Side-chain swaps in a nanobody against UPF0122 protein GX082_06655

The site on UPF0122 protein GX082_06655, from Eubacteriales, posed a problem of mixed chemistry: its largely helical surface placed valines and leucines close to acidic and other polar side chains. A binder had to cover hydrophobic groups without stranding their polar neighbours. All structures and effects described here were computed, and none was measured experimentally.

Target sequence: MDMKEVVRIGLLMDLYENLLTERQRDIMHQYINEDFSLNEISELTGVTRQAAHDTVKKSIHRLERFEKALGLIKHNDELRQKLKNIKEKLNDAGVRIADKELDELISEI

Starting nanobody: QVQLVESGGGLVQAEGSLRLSCLVSGDIFSTALMGWYRQAPGKQREFVARIGFRGSTYYADSVRGRFTISKDNSKKTLYLQMGSLQPEDTAVYYCRLINSTTYWGQGTQVTVSS

Structure prediction before any mutation:
């Protein structure tokens, strides 16, 4: 799996996993976090390998549809970039008293 | 240059506690998925815990309720607080960061005596 896709699925899960069924969420965590193969997921969950594959694909599709409708990744990226730009402007002017607060805010988004 | 340096490992009695740290150099801390993995002698490396960008956490079943993952963005440090340690937790613990590629630390040994 492409590591950029792993990161994107991780972002989608951070935002939207509670909108998945518990089974979808568990299978997705096994797939992404625990590096389980579809065969291993099949053995752990008792479903066929094809059903595990279908669940992963459907879950990713649902997560992407949530992002298409709600746009939270896009919004957070834009906000984070604006905050970084403000920090850069302050640093260019020799002002660093807000660095800690800006860094904390950027990390929360 | 990205470097991950784990520390805080050591020898501890069963039911004891340890806190592992992973100091991250470079600018990837805020843009990477982060987690802890471990490898016992003769076993494959296994997942322990992950922390999401917004602070959500996910744990392997074997450690849920006993371990706590956290991070301090100002110190660029990832933590693993390990409680109620058992001999089965004996392993080398690695921090892992993922962005466009994967980064591993050198590992820190945790040994739990019975």
């Amino acid at each position: 799996m492409d590591m950029k896709e792993v990161v994107r699925i991780g972002l989608l899960m951070d935002l939207y996993e509670n909108l998945l069924t518990e089974r979808q969420r568990d299978i997705m965590h096994q797939y992404i976090n625990e590096d389980f193969s579809l065969n291993e997921i099949s053995e752990l969950t008792g479903v066929t390998r094809q059903a595990a594959h279908d669940t992963v694909k459907k879950s990713i599709h649902r997560l992407e549809r949530f992002e298409k409708a709600l746009g939270l990744i896009k919004h957070n990226d834009e906000l984070r970039q604006k905050l970084k730009n403000i920090k850069e402007k302050l640093n260019d002017a020799g002002v660093r008293i807000a660095d800690k607060e800006l860094d904390e805010l950027i990390s929360e988004i | 240059q990205v470097q991950l340096v784990e520390s805080g490992g050591g020898l501890v009695q069963a039911e004891g506690s340890l806190r592992l740290s992973c100091l991250v150099s470079g600018d990837i801390f805020s843009t990477a998925l982060m987690g802890w993995y471990r490898q016992a002698p003769g076993k494959q490396r296994e997942f322990v815990a992950r922390i999401g960008f917004r602070g959500s956490t996910y744990y392997a079943d074997s450690v849920r309720g006993r371990f706590t993952i956290s991070k301090d963005n100002s110190k660029k440090t990832l933590y693993l607080q390990m409680g109620s340690l058992q001999p089965e937790d004996t392993a080398v613990y690695y921090c892992r960061l993922i962005n466009s590629t994967t980064y591993w630390g050198q590992g820190t040994q945790v040994t739990v005596s019975s």

Residues were numbered sequentially along each chain, not by an antibody convention. Each candidate was made from the baseline, the best design up to that point, and compared with it.

The first candidate combined Ser56Arg and Tyr58Arg in the nanobody's CDR2 loop. Ser56 had hydrogen-bonded to target Asp14, while Tyr58 had lain against target His29, Asn33 and Glu34, hydrogen-bonding to the last. Predicted binding weakened sharply relative to the baseline. No reliable pose emerged, so the nearby acids apparently did not make two arginines a substitute for a small hydroxyl and a ring.

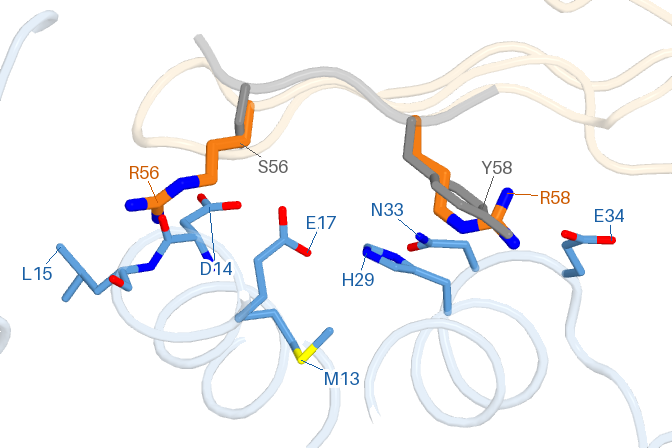
Ser56Arg and Tyr58Arg, overlaid on the earlier pose near target Asp14, His29, Asn33 and Glu34, with old side chains gray, new ones orange and target residues blue. Throughout, dashed lines are the polar contacts of just the one model drawn; the description keeps to bonds found in a majority of the models.

Arg50Ser shortened a CDR2 residue that had hydrogen-bonded to the target's Ile32 backbone and to Asn33, which it also leaned on. The variant was predicted to associate about as readily as the baseline and was not kept. Serine retained a hydrogen bond to Asn33, which may have sufficed, although nanobody Phe53 lost touch with target Val7.

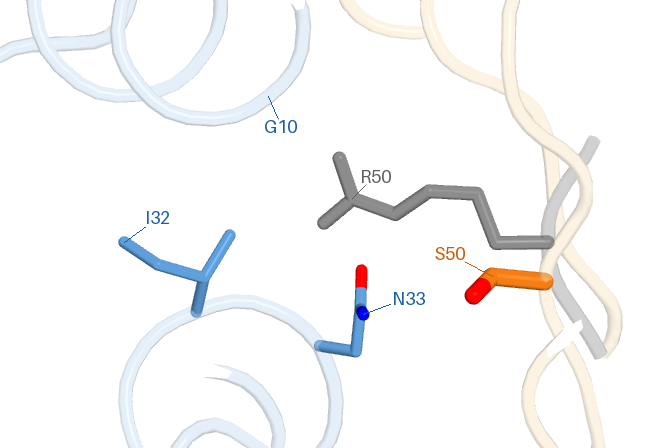
Arg50Ser beside target Gly10, Ile32 and Asn33.

Tyr58Glu was paired with Ile98Met, altering the ring beside target His29, Asn33 and Glu34 and a CDR3 residue resting on target Met3. The result was a far worse predicted binder. It could not be placed with confidence. Repulsion between the new glutamate and target Glu34 was plausible, but neither swap was isolated.

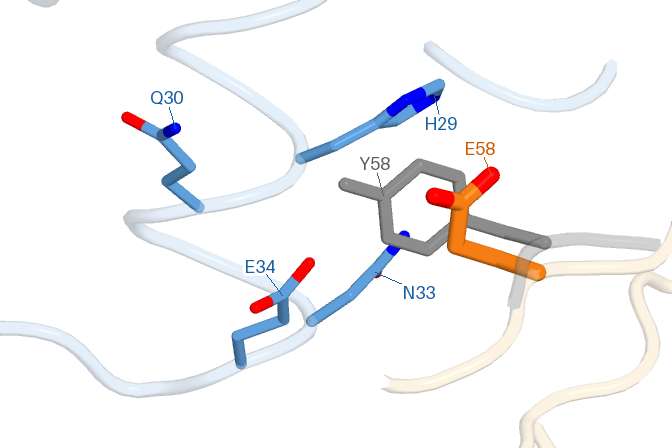
Tyr58Glu near target His29, Asn33 and Glu34.

Tyr58Pro changed the same tyrosine alone, with its packing and its hydrogen bond to target Glu34. Modelled binding was greatly diminished, and the pose was uncertain. Proline lacks both the aromatic face and the hydroxyl, and may also have distorted the backbone.

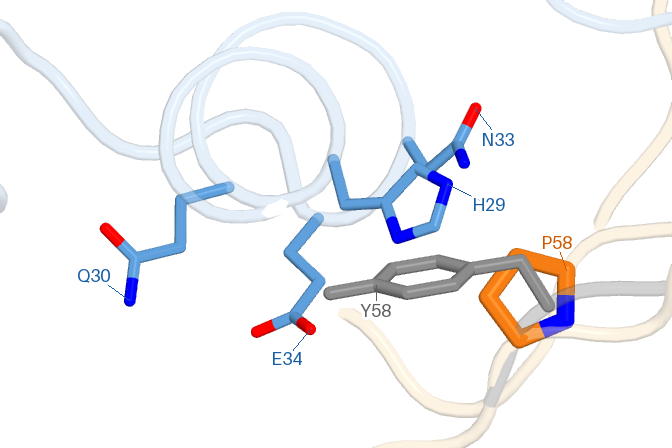
Tyr58Pro near target His29, Asn33 and Glu34.

In CDR3, Arg96Tyr replaced an arginine that had formed a salt bridge with target Asp35. The swap greatly weakened predicted binding. No dependable pose remained, suggesting that a neutral ring could not stand in for the charge pair.

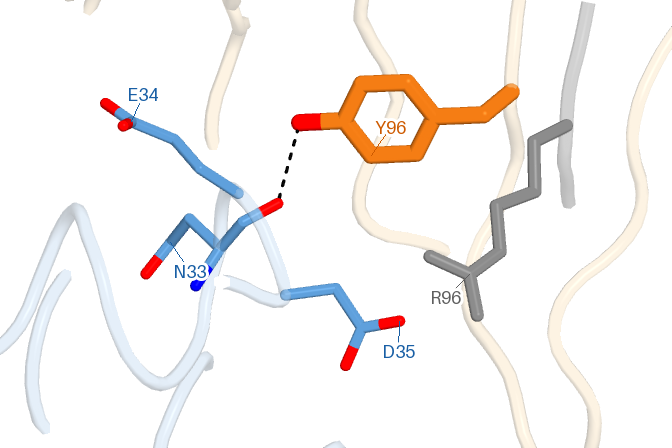
Arg96Tyr near target Asn33, Glu34 and Asp35.

Arg96Leu and Ser100Asp together altered that partner of target Asp35 and a CDR3 serine lying against target Lys4. This candidate was expected to associate far less readily than the baseline. Its position was unresolved. Losing the salt bridge was again a likely cause, and any attraction between aspartate and Lys4 evidently did not compensate.

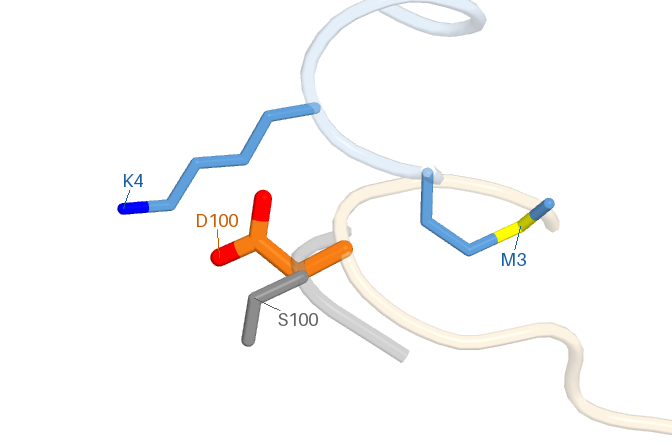
Ser100Asp near target Met3 and Lys4.

Leu33Ile changed a CDR1 residue covering target Val6, Val7 and Gly10, while Tyr58His changed the ring beside target His29, Asn33 and Glu34. The pair gave a worse predicted binder, with no trustworthy pose. Histidine's shorter reach or isoleucine's different branching could have spoiled the fit.

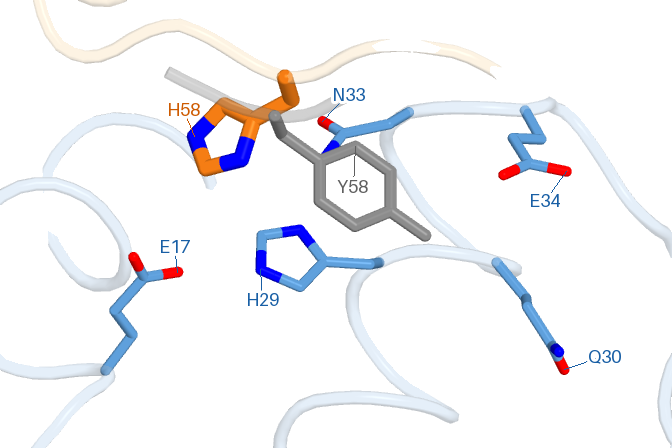
Tyr58His near target Glu17, His29, Asn33 and Glu34.

Arg50Ile was combined with Ser100Asp, at residues that had contacted target Ile32 and Asn33, and target Lys4, respectively. Computed binding was much diminished, and no clear pose was found. Unlike arginine or serine, isoleucine could not hydrogen-bond to Asn33 through its side chain, although the aspartate might equally have been responsible.

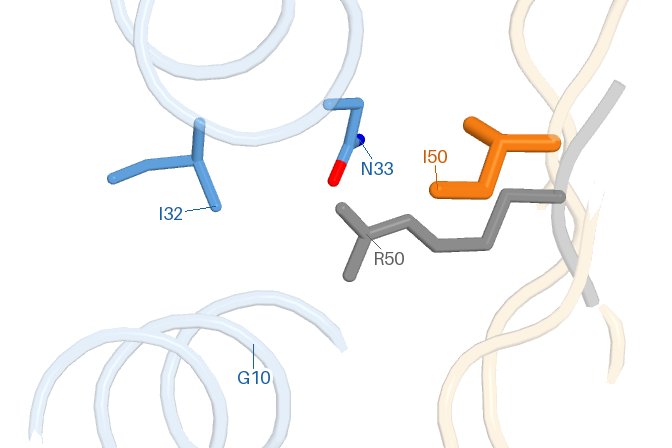
Arg50Ile beside target Gly10, Ile32 and Asn33.

Leu33Trp enlarged the residue over target Val6, Val7 and Gly10. Predicted binding was essentially unchanged, and the starting design remained the baseline. Tryptophan met target Gly10, Ile32 and Asn33 instead, while nanobody Asn73 lost its hydrogen bond to target Ser107. The ring seemed to trade one set of contacts for another.

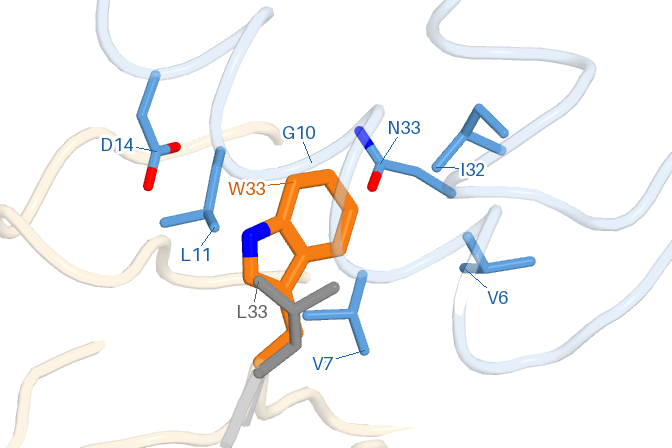
Leu33Trp among target Val6, Val7, Gly10, Ile32 and Asn33.

Arg54Leu in CDR2 was joined by Thr102Ser in CDR3. Arg54 had rested on target Leu15, and Thr102 had made no consistent contact. The variant was predicted to associate more readily and became the baseline. Leu54 kept the Leu15 contact, while Ser102 only grazed target Met3. Elsewhere, nanobody Ser30 reached target Ser107 and nanobody Arg50 formed a salt bridge with target Asp14. Leucine plausibly suited a hydrophobic neighbour better than arginine had, though the swaps were not separated.

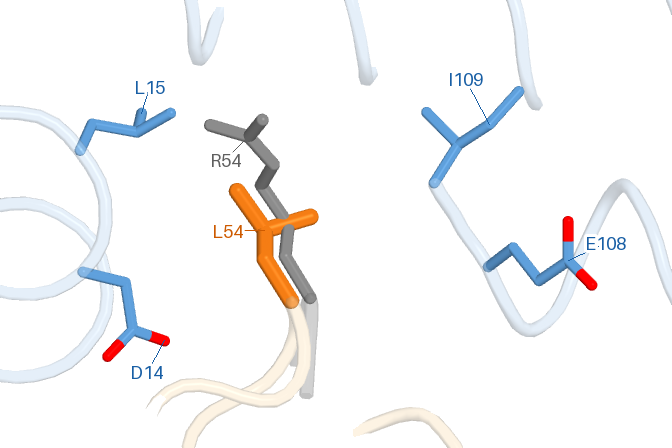
Arg54Leu near target Asp14, Leu15 and Ile109.

Ile98Tyr and Asn99Gln enlarged adjacent CDR3 residues. Ile98 had sat on target Met3, and Asn99 had brushed target Met3, Lys4 and Val7. This was a worse predicted binder. Tyr98 met target Val6 instead, and Gln99 remained peripheral. Nanobody Leu54 gained packing and a backbone hydrogen bond with target Asp14, but nanobody Leu33 lost Val6 and Arg50 lost its salt bridge. The tyrosine may have displaced useful packing.

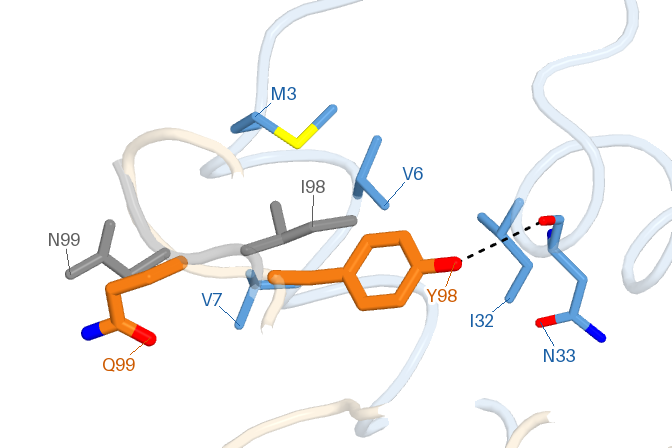
Ile98Tyr and Asn99Gln near target Met3, Val6 and Val7.

Ser56Phe and Ile98Met replaced the serine hydrogen-bonded to target Asp14 and the isoleucine on target Met3. Modelled binding was diminished. Met98 still touched Met3, whereas Phe56 lay against Asp14 without the hydrogen bond. Covering a carboxylate with a nonpolar ring was the likelier cost, although it was not tested alone.

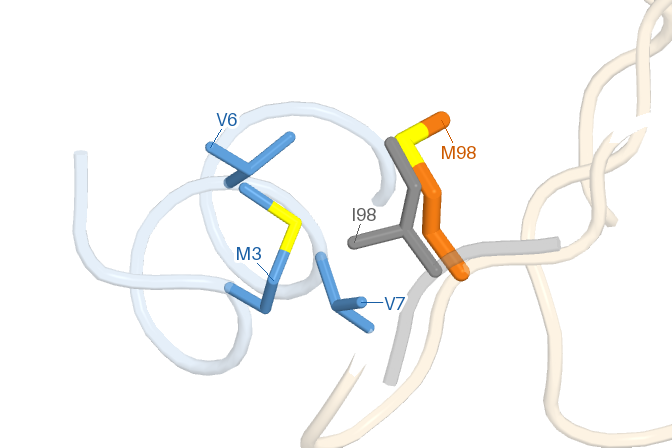
Ile98Met near target Met3, Val6 and Val7.

Arg96Thr put a short polar residue in place of the arginine paired with target Asp35. Predicted binding weakened sharply relative to the baseline, leaving no credible pose. Like tyrosine and leucine, threonine lacked the positive charge that this acid appeared to require.

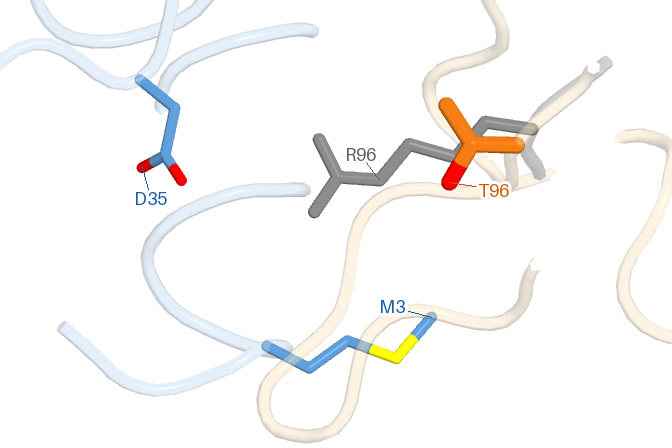
Arg96Thr near target Met3 and Asp35.

Thr31Arg in CDR1 accompanied Phe53Ile in CDR2. Thr31 had skimmed target Val7, while Phe53 had packed against target Leu11 and hydrogen-bonded through its backbone to target Asp14. The candidate was expected to associate more readily, and both swaps were carried forward. Ile53 kept those contacts and added Val7. Arg31 lay against target Leu11 and Arg80, despite the latter's like charge, and nanobody Leu54 also reached Leu11. Nanobody Arg50 gave up its Asp14 salt bridge and Asn33 packing for a hydrogen bond to target His29 and packing on Ile32, while nanobody Phe47 lost target Glu34. Fuller coverage of the hydrophobic patch may have outweighed the losses, but neither swap could be credited alone.

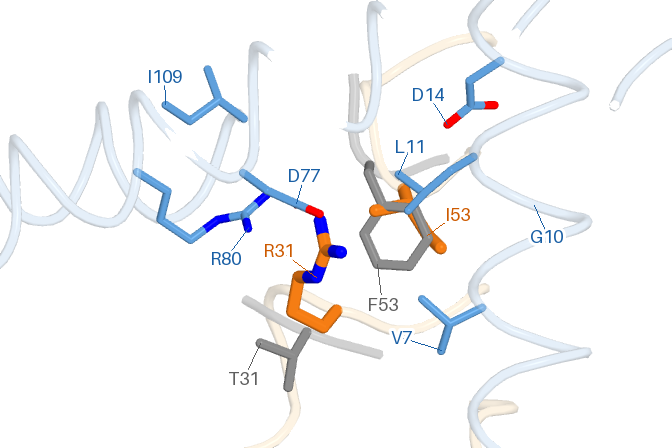
Thr31Arg and Phe53Ile near target Val7, Leu11, Asp14 and Arg80.

Asn99Gly removed a CDR3 side chain that by then only grazed target Met3. It gave a better predicted binder and the new baseline. The Gly99 backbone hydrogen-bonded to target Asp35, and nanobody Ile98 gained packing against target Ile32 and Phe36. Glycine's flexibility probably let the loop settle into this position.

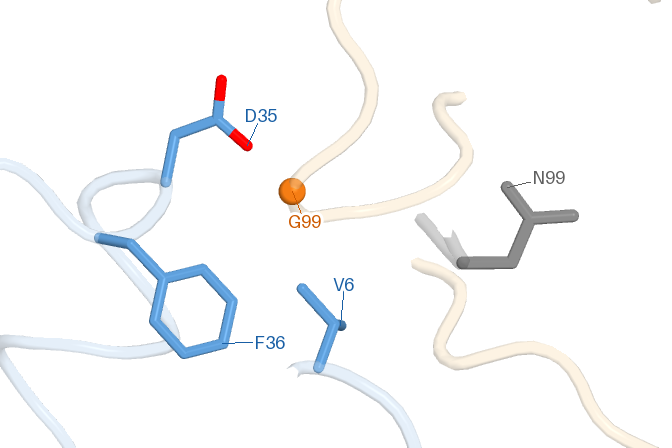
Asn99Gly near target Val6, Asp35 and Phe36, with the old binder overlaid on the new pose.

Gly52Glu added a side chain at a CDR2 position in slight contact with target Asp14. Computed binding was greatly diminished, and the pose could not be established. Crowding and repulsion from Asp14 and nearby target Glu17 were both plausible causes.

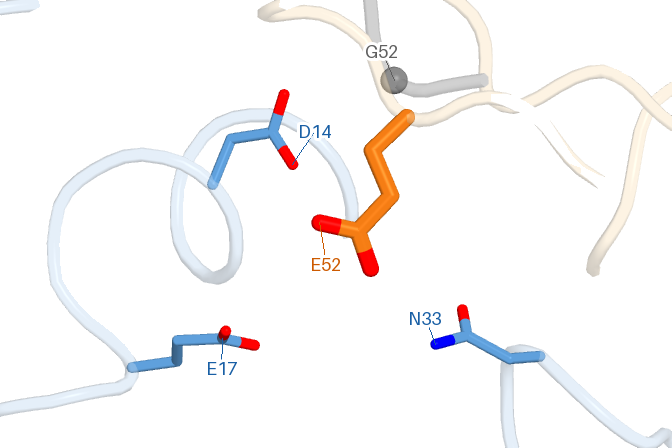
Gly52Glu near target Asp14, Glu17 and Asn33.

The best design overall carried Thr31Arg, Phe53Ile, Arg54Leu, Asn99Gly and Thr102Ser. It had a confidently modelled interface and was predicted to bind far better than the starting nanobody.

Final nanobody: QVQLVESGGGLVQAEGSLRLSCLVSGDIFSRALMGWYRQAPGKQREFVARIGILGSTYYADSVRGRFTISKDNSKKTLYLQMGSLQPEDTAVYYCRLIGSTSYWGQGTQVTVSS

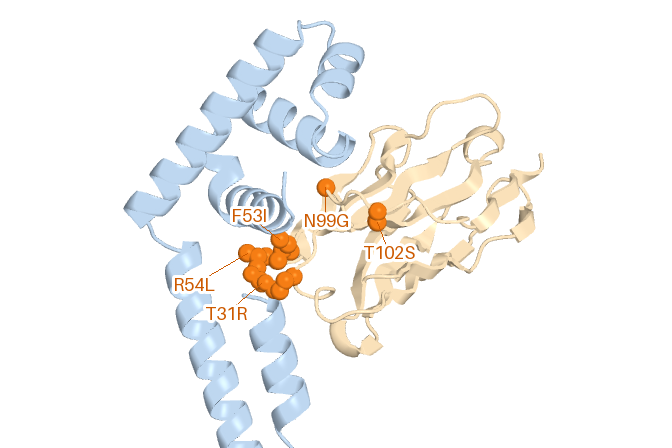
The final complex, with the target pale blue, the nanobody pale orange and side chains differing from the start as orange spheres.

Taken together, the predictions favored aliphatic cover for the hydrophobic surface: nanobody Leu33 on target Val6 and Gly10, Ile53 on Val7 and Leu11, Leu54 on Leu11, Leu15 and Ile109, and Ile98 on Ile32 and Phe36. Target Asp35 was best served by nanobody Arg96 and the backbone of a flexible Gly99. Nanobody Tyr58, which ended up against target His29 and hydrogen-bonded to Asp14 and Glu17, was never replaced without a predicted loss. Position 50 appeared to need a hydrogen-bonding partner for target Asn33, and position 33 tolerated a larger ring without benefit. The predictions argued against neutral residues at 96, an acid at 52 and, less certainly because those swaps came in pairs, bulky residues at 56, tyrosine at 98 and aspartate at 100.